# Shaping a nanobody against a MarR-type protein

The target is an HTH marR-type domain-containing protein from unclassified Limnohabitans.

Target sequence: MQKNLDSFLPILLENAHRHLNQLLTQALAAEGMQPDYWRVLFVLGDEKGRTMGDLAESLGMNPPKVSKLMDKMVSKGLVLRNADGQDSRRVLAYITDKGLTTLERMSSPVENFEAQLEAKLGATSHKQLQKILIKLQKDFSS

Starting nanobody, numbered sequentially along the chain: EVQLVESGGGVVQPGGSLRLSCVASRITVSDDSMAWYRQTPGNQRDWLATIGRKGRLSYADSVKGRFTVSRDNAKNTVYLQMNSLRPEDTALYYCRDFFDFYWGQGTLVTVSS

Predicted starting complex, target first:
């Protein structure tokens, strides 16, 4: 059995993520969207408002990256930031009506992306992979 | 496990109407954005309408003015009222929580003379 970096699980996962993100980028590009914008819209889609810290945690992104991403999305009218009505030192991010409309339009391309992935892996392998990744996250999280 | 059961499908003539129902268990429809989709054979599922947790209503251009989504919180049920039906509305209709990636069996609507 040959051991090399390509069989090391953290590297396998990183490479797989890069390929999947490229495919998702292609799927969303026809609608003028990118994966990071979609992820923000999805998280804010429940309209509950979130601090930048909460949003960074939900997205698994560092705060500077989230800040730059939010600046771009505010300029596109997809999200907004407002002071918390009860604590003016808190700033909450919200999805706009344009953001909600955009998120709704993206649901069909996202579903198609998932269907294409399942078709390439096979239904059994796709489901097994999901279970393994969920278990990995659970077993190594606090 | 969340379960959404669609019903109310059937055969109807062009110009007719149907009301689809989506009964939820293990979730509260008033707390979530609920959505309707449809699928024709060999095609992806297309989004049709959303009713948001604050009552926001939105519709795909193909059904705007003909379809109405509504919610009865007492019955934990979401409805799709479909008027002025056309042959191209023939499809399997699904509801779900907009932010969930699970599908039920759907309910079949056939529009033909």
């Amino acid at each position: 059995m040959q051991k090399n970096l390509d069989s090391f699980l953290p590297i396998l996962l990183e490479n797989a993520h890069r390929h999947l993100n490229q495919l998702l980028t292609q799927a969303l590009a026809a609608e003028g969207m990118q994966p990071d914008y979609w992820r923000v819209l999805f998280v804010l889609g429940d309209e509950k408002g979130r601090t930048m810290g909460d949003l960074a945690e939900s997205l698994g992104m560092n705060p500077p990256k989230v800040s730059k991403l939010m600046d771009k999305m505010v300029s596109k009218g997809l999200v907004l930031r407002n002071a918390d009505g009860q604590d003016s030192r808190r700033v909450l991010a919200y999805i706009t009506d344009k953001g909600l409309t955009t998120l709704e339009r993206m649901s069909s391309p996202v579903e198609n992306f998932e269907a294409q992935l399942e078709a390439k892996l096979g239904a059994t392998s796709h489901k097994q992979l999901q279970k393994i990744l969920i278990k990995l996250q659970k077993d190594f999280s606090s | 496990e969340v379960q959404l059961v669609e019903s109310g499908g059937g055969v109807v003539q062009p110009g007719g109407s149907l009301r689809l129902s989506c009964v939820a268990s293990r979730i509260t429809v008033s707390d979530d954005s609920m959505a309707w989709y449809r699928q024709t054979p060999g095609n992806q599922r297309d989004w049709l309408a959303t009713i948001g947790r604050k009552g926001r209503l939105s519709y795909a251009d193909s059904v705007k003015g003909r379809f109405t989504v509504s919610r009865d919180n007492a019955k934990n049920t979401v409805y799709l009222q479909m008027n002025s039906l056309r042959p191209e509305d023939t499809a399997l209709y699904y509801c779900r929580d907009f932010f969930d990636f699970y599908w039920g069996q759907g309910t079949l609507v056939t529009v033909s003379s």

Every structure and outcome described here is computed, and none has been measured.

## Contacts from CDR2 and CDR3

What happens when the starting nanobody takes T50V, F98M and F101M together? Its Thr50 only grazes the target's Glu104, while Phe98 rests against Leu103, Glu104 and Ser107, and Phe101 against Trp38 and Phe42. The modelled interface deteriorates sharply, leaving no reliable placement for the binder. Flexible methionines may be poor substitutes for flat rings, but the loss cannot be assigned to any one mutation.

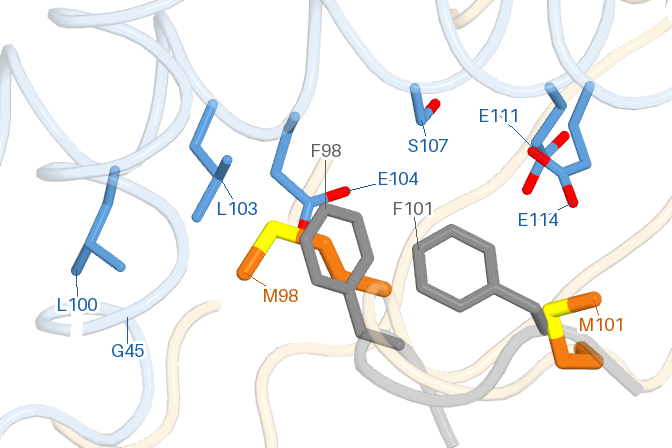
F98M and F101M near the target's Leu103, Glu104 and Ser107, with old side chains gray, new ones orange and target residues blue. Throughout, dashed lines are the polar contacts of just the one model drawn; some don't hold up in repeat predictions, and the text doesn't count them.

How does R56T fare? In CDR2, Arg56 forms salt bridges with the target's Asp97 and Glu104, hydrogen-bonds to Thr101 and lies against Leu100. This candidate is predicted to bind far worse than the parent, the best design so far. No dependable pose emerges, probably because threonine has neither the reach nor the positive charge to engage this acidic patch.

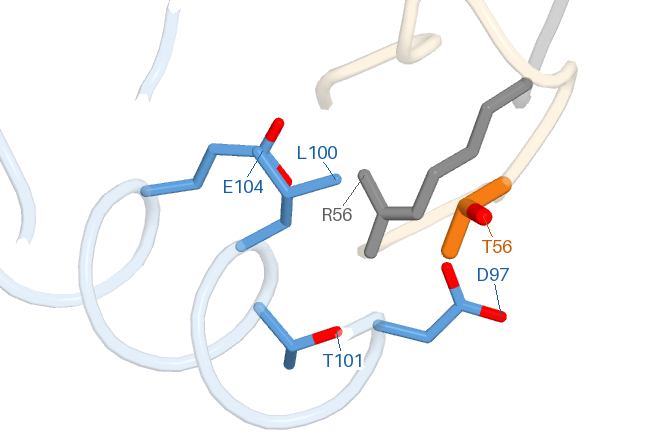
R56T beside the target's Asp97, Leu100, Thr101 and Glu104.

What does S58D do nearby, where the binder's Ser58 hydrogen-bonds to the target's Glu104? The modelled interface deteriorates severely, and the nanobody's position becomes uncertain. Aspartate would set one carboxylate beside another, so repulsion is a likely cause.

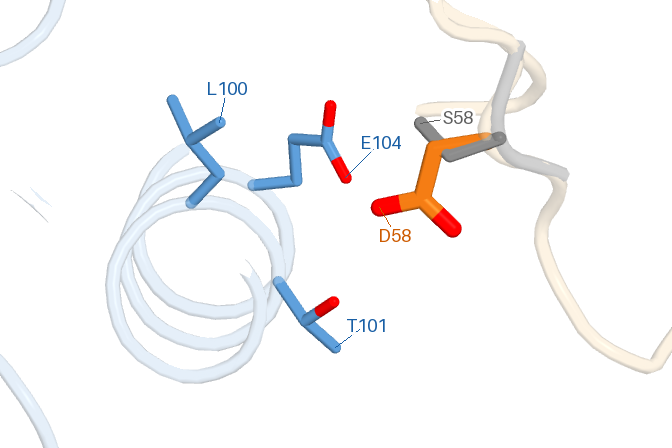
S58D, overlaid on the parent's pose, near the target's Leu100, Thr101 and Glu104.

What follows from R96N in CDR3, where Arg96 makes a salt bridge with the target's Glu111? Predicted binding is much worse, with no convincing arrangement of the complex. Asparagine is short and neutral, which suggests that this glutamate needs a positive partner long enough to reach it.

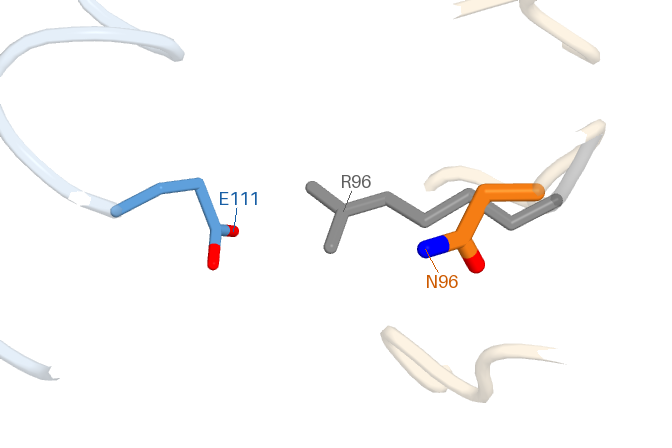
R96N, superposed on the parent's pose, with the target's Glu111.

How do R56D, S58N and F99M behave in combination? The binder's Arg56 bridges the target's Asp97 and Glu104, Ser58 bonds to Glu104, and Phe99 in CDR3 nestles against Phe42, Gly45 and Leu103. The candidate is predicted to bind far worse and cannot be placed with confidence. Putting a negative charge among acidic residues could be enough to explain this, although the other mutations may contribute.

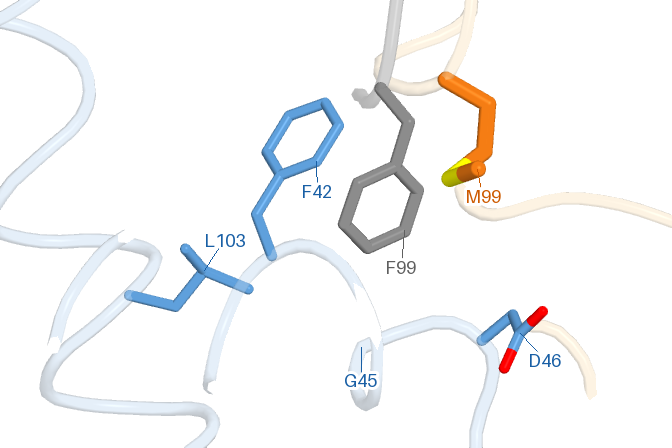
F99M, placed on the parent's pose, among the target's Phe42, Gly45, Asp46 and Leu103.

And R53H with S58E and F99H? Arg53 in CDR2 touches the target's Asp46 and hydrogen-bonds to its backbone, while lying against the similarly charged Lys48. Ser58 bonds to Glu104, and Phe99 covers Phe42, Gly45 and Leu103. The modelled interface deteriorates greatly, and no trustworthy pose remains. An acid beside Glu104 and a polar ring on a nonpolar patch are both plausible causes, but their effects cannot be separated from that of R53H.

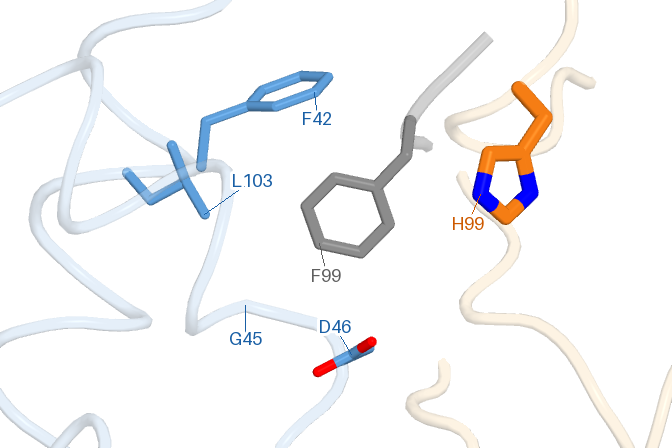
F99H, overlaid on the parent's pose, near the target's Phe42, Gly45, Asp46 and Leu103.

## Around Glu104, Glu47 and Phe42

What does S58N do by itself, in place of the serine that hydrogen-bonds to the target's Glu104? The candidate is predicted to bind worse. Asparagine keeps the bond and also presses against Glu104, as the binder's Thr50 now does, but its Phe101 loses contact with the target's Trp38. The extra bulk may shift the nanobody at a cost elsewhere.

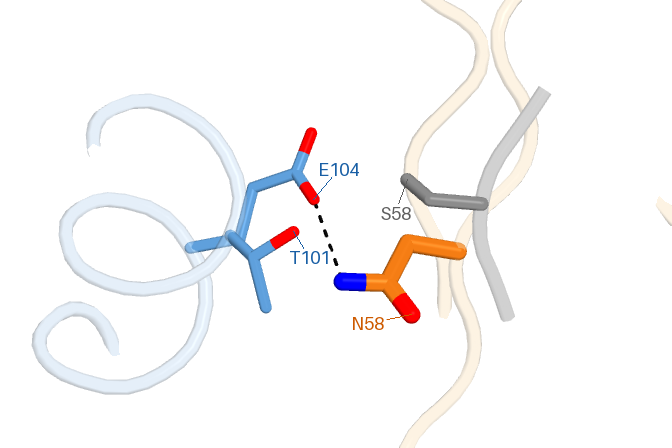
S58N beside the target's Thr101 and Glu104.

What about K54R, at a CDR2 lysine that only brushes the target's Glu47? Predicted binding is essentially unchanged, and the parent is kept. Arginine does form a salt bridge with Glu47. That residue lies in a target loop, where exposure to water may make such a pairing worth little.

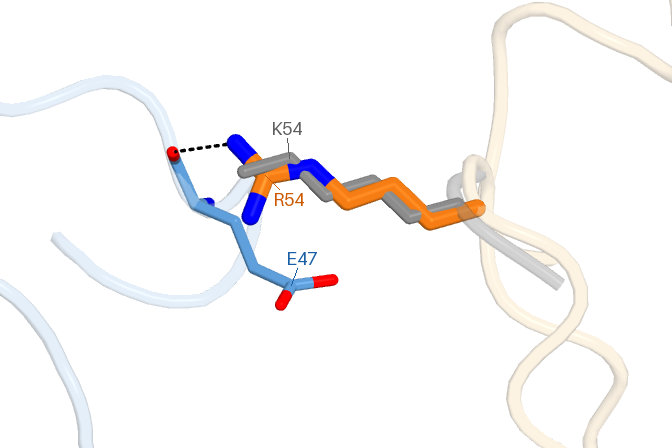
K54R with the target's Glu47.

How does F99W compare with the binder's phenylalanine, which fits against the target's Phe42, Gly45 and Leu103? The modelled interface deteriorates drastically, and the complex has no well-defined pose. Tryptophan is also aromatic, so size and shape probably matter here: its double ring may not fit the space over Gly45.

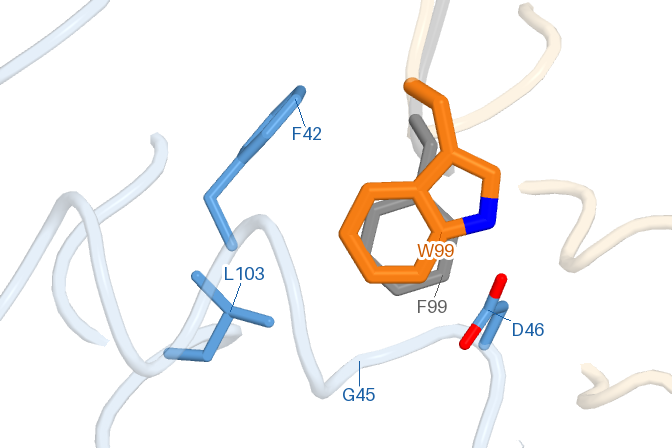
F99W among the target's Phe42, Gly45, Asp46 and Leu103.

What if F99K replaces that same ring against the target's Phe42, Gly45 and Leu103? This candidate is predicted to bind far worse, again without a credible placement. Lysine would bring a charge onto a largely nonpolar surface and give up the flat packing face. Together with the tryptophan result, this suggests a site closely matched to phenylalanine.

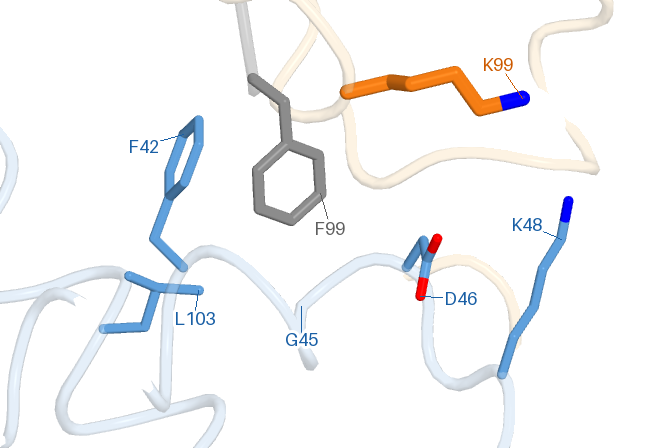
F99K near the target's Phe42, Gly45, Asp46, Lys48 and Leu103.

What does S58H make of the serine's hydrogen bond to the target's Glu104? The modelled interface deteriorates. Histidine keeps the bond and leans on Leu100 and Glu104, but the binder's Arg56 lets go of Thr101 and Glu104 and pairs with Glu47. As with asparagine, a larger residue at position 58 seems to disturb other contacts without adding enough in return.

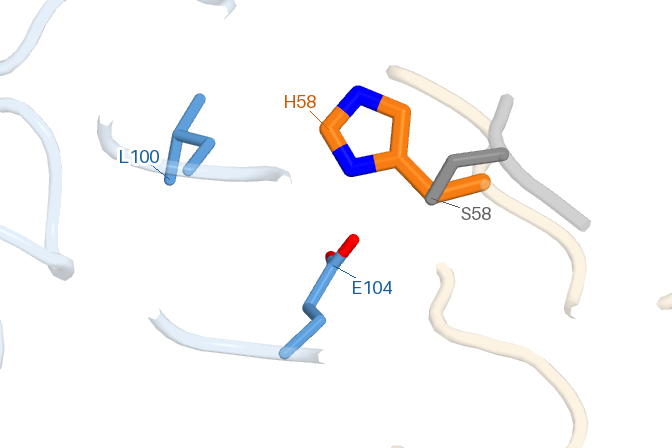
S58H beside the target's Leu100 and Glu104.

## The acidic patches and their partners

What comes of combining K54H, R56V and R96H? The binder's Lys54 skims the target's Glu47, Arg56 pairs with Asp97 and Glu104, and Arg96 pairs with Glu111. Predicted binding is far worse, and the nanobody's location is unresolved. Histidine is mostly neutral, so the mutations together strip positive charge from a face that meets acidic residues. That is the probable cause, though their individual shares are unknown.

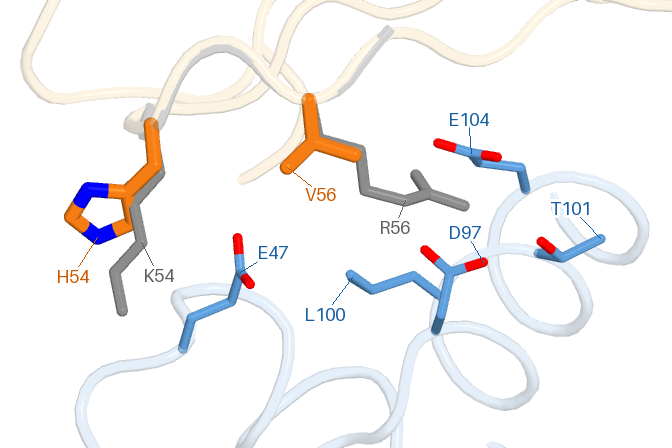
R56V and K54H, superposed on the parent's pose, near the target's Glu47, Asp97, Leu100, Thr101 and Glu104.

How does R56I fare, given that the binder's arginine touches the target's Leu100 as well as Asp97, Thr101 and Glu104? The modelled interface deteriorates steeply, with no secure pose. Isoleucine could in principle pack against leucine, but it cannot form salt bridges or side-chain hydrogen bonds. Every replacement at position 56 points to a need for a long, positive side chain.

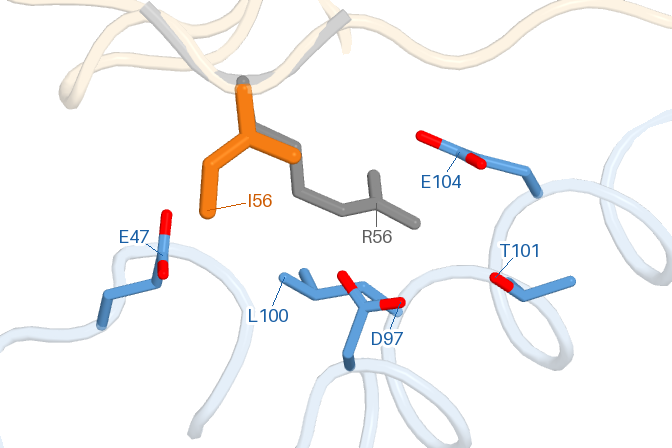
R56I, placed on the parent's pose, near the target's Glu47, Asp97, Leu100, Thr101 and Glu104.

What happens with R96K, at the arginine that pairs with the target's Glu111? The candidate is predicted to bind better and becomes the new parent. Lysine preserves the salt bridge, and the binder's framework residue Tyr37 gains a hydrogen bond to the target's Ser107. Unlike asparagine, lysine retains the charge, and its slimmer tip may let neighboring residues settle more favorably.

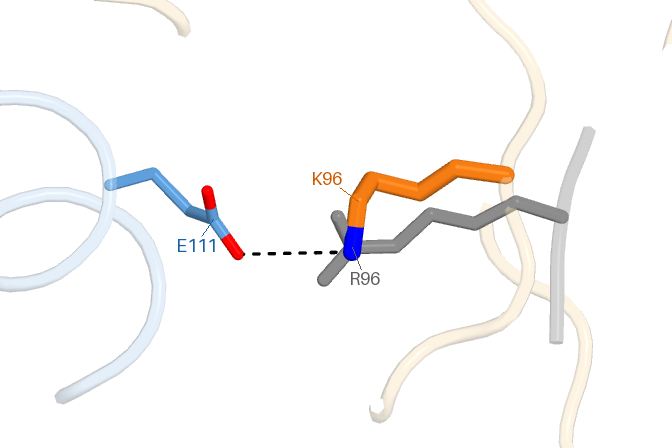
R96K with the target's Glu111.

## The CDR1 and CDR2 face

What does S33M do to this parent, whose Ser33 in CDR1 has no lasting contact with the target? The modelled interface improves, and the mutation is carried forward. Methionine packs against the target's Glu104, probably covering the nonpolar stem of that side chain, which serine is too short to reach.

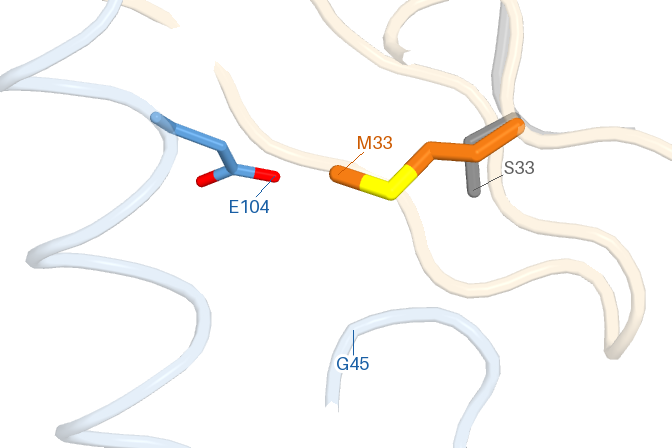
S33M near the target's Gly45 and Glu104.

How do G52R, S58G and F101R act together? In the parent, Gly52 makes no stable contact, Ser58 bonds to the target's Glu104, and Phe101 rests on Trp38, Phe42 and Glu111. The candidate is predicted to bind better, and all three mutations pass into the next parent.

Arg52 now lies against the target's Leu100 and forms a salt bridge with Glu104. The binder's Arg56 gives up Leu100, Thr101 and Glu104, keeps Asp97 and pairs with Glu47, which Lys54 now also packs against. Gly58 hardly meets Glu104, and Arg101 only grazes the target's Gln130. Glycine may leave room for the arginines to share the acidic surface, but no mutation can be credited alone.

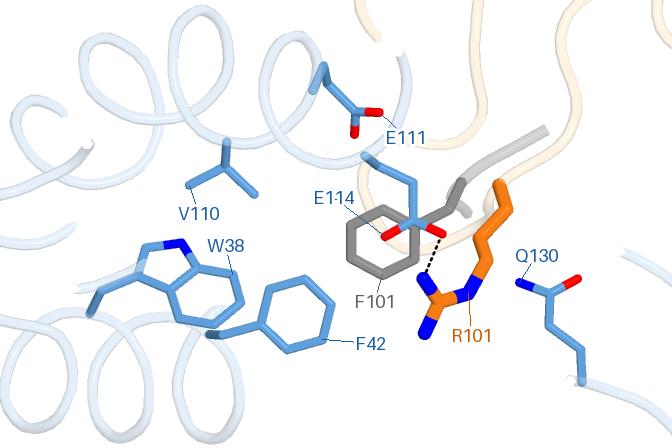
F101R with the target's Trp38, Phe42, Val110, Glu111, Glu114 and Gln130.

What does K54S change, now that the binder's Lys54 lies against the target's Glu47? Predicted binding stays about level, so the parent is retained. Ser54 hydrogen-bonds to Glu47 through both side chain and backbone. Since arginine also makes little difference here, position 54 appears tolerant of these changes in length and charge.

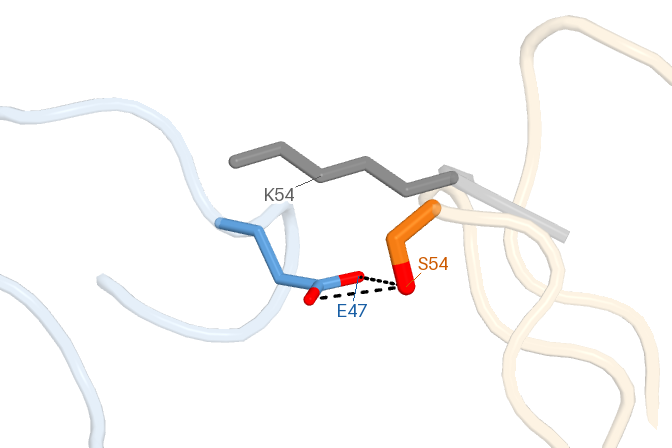
K54S beside the target's Glu47.

## What this target asks of a binder

The best design carries S33M, G52R, S58G, R96K and F101R. It is predicted to bind far better than the starting nanobody, with a confidently modelled interface.

Its sequence: EVQLVESGGGVVQPGGSLRLSCVASRITVSDDMMAWYRQTPGNQRDWLATIRRKGRLGYADSVKGRFTVSRDNAKNTVYLQMNSLRPEDTALYYCKDFFDRYWGQGTLVTVSS

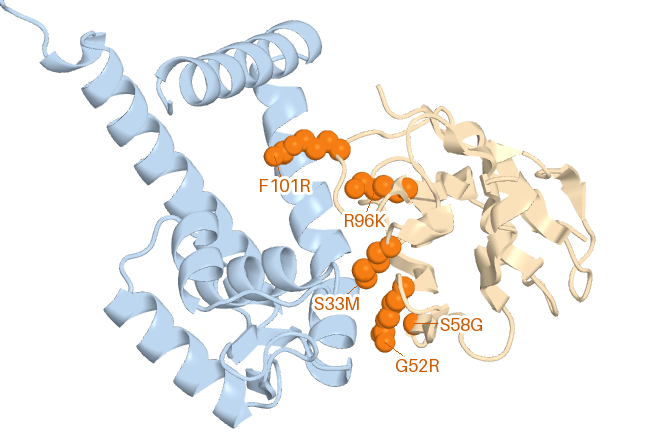
The whole final complex, with the target pale blue, the binder pale orange and side chains that differ from the start as orange spheres.

The predictions favor long, positive side chains facing the target's acidic residues: Arg56 for Asp97 and Glu47, Lys96 for Glu111 and, as part of a combined change, Arg52 for Glu104. The binder's Met33, Thr50 and Trp47 also surround Glu104, making it a center of the interface.

They also favor keeping Phe99 against the target's Phe42, Gly45 and Leu103. The binder's Phe98 packs alongside, though it is never mutated alone. Framework residues complete the surface, with Tyr37 at the target's Ser107, Gln44 at Ser108 and Asn112, and Trp103 at Glu111.

Position 58 does best when small, position 54 allows some variety, and the ring at binder position 101 is dispensable in at least one combination. The predictions argue against acids or extra bulk at 58, shorter uncharged residues at 56 or 96, and a larger ring or a charge at 99.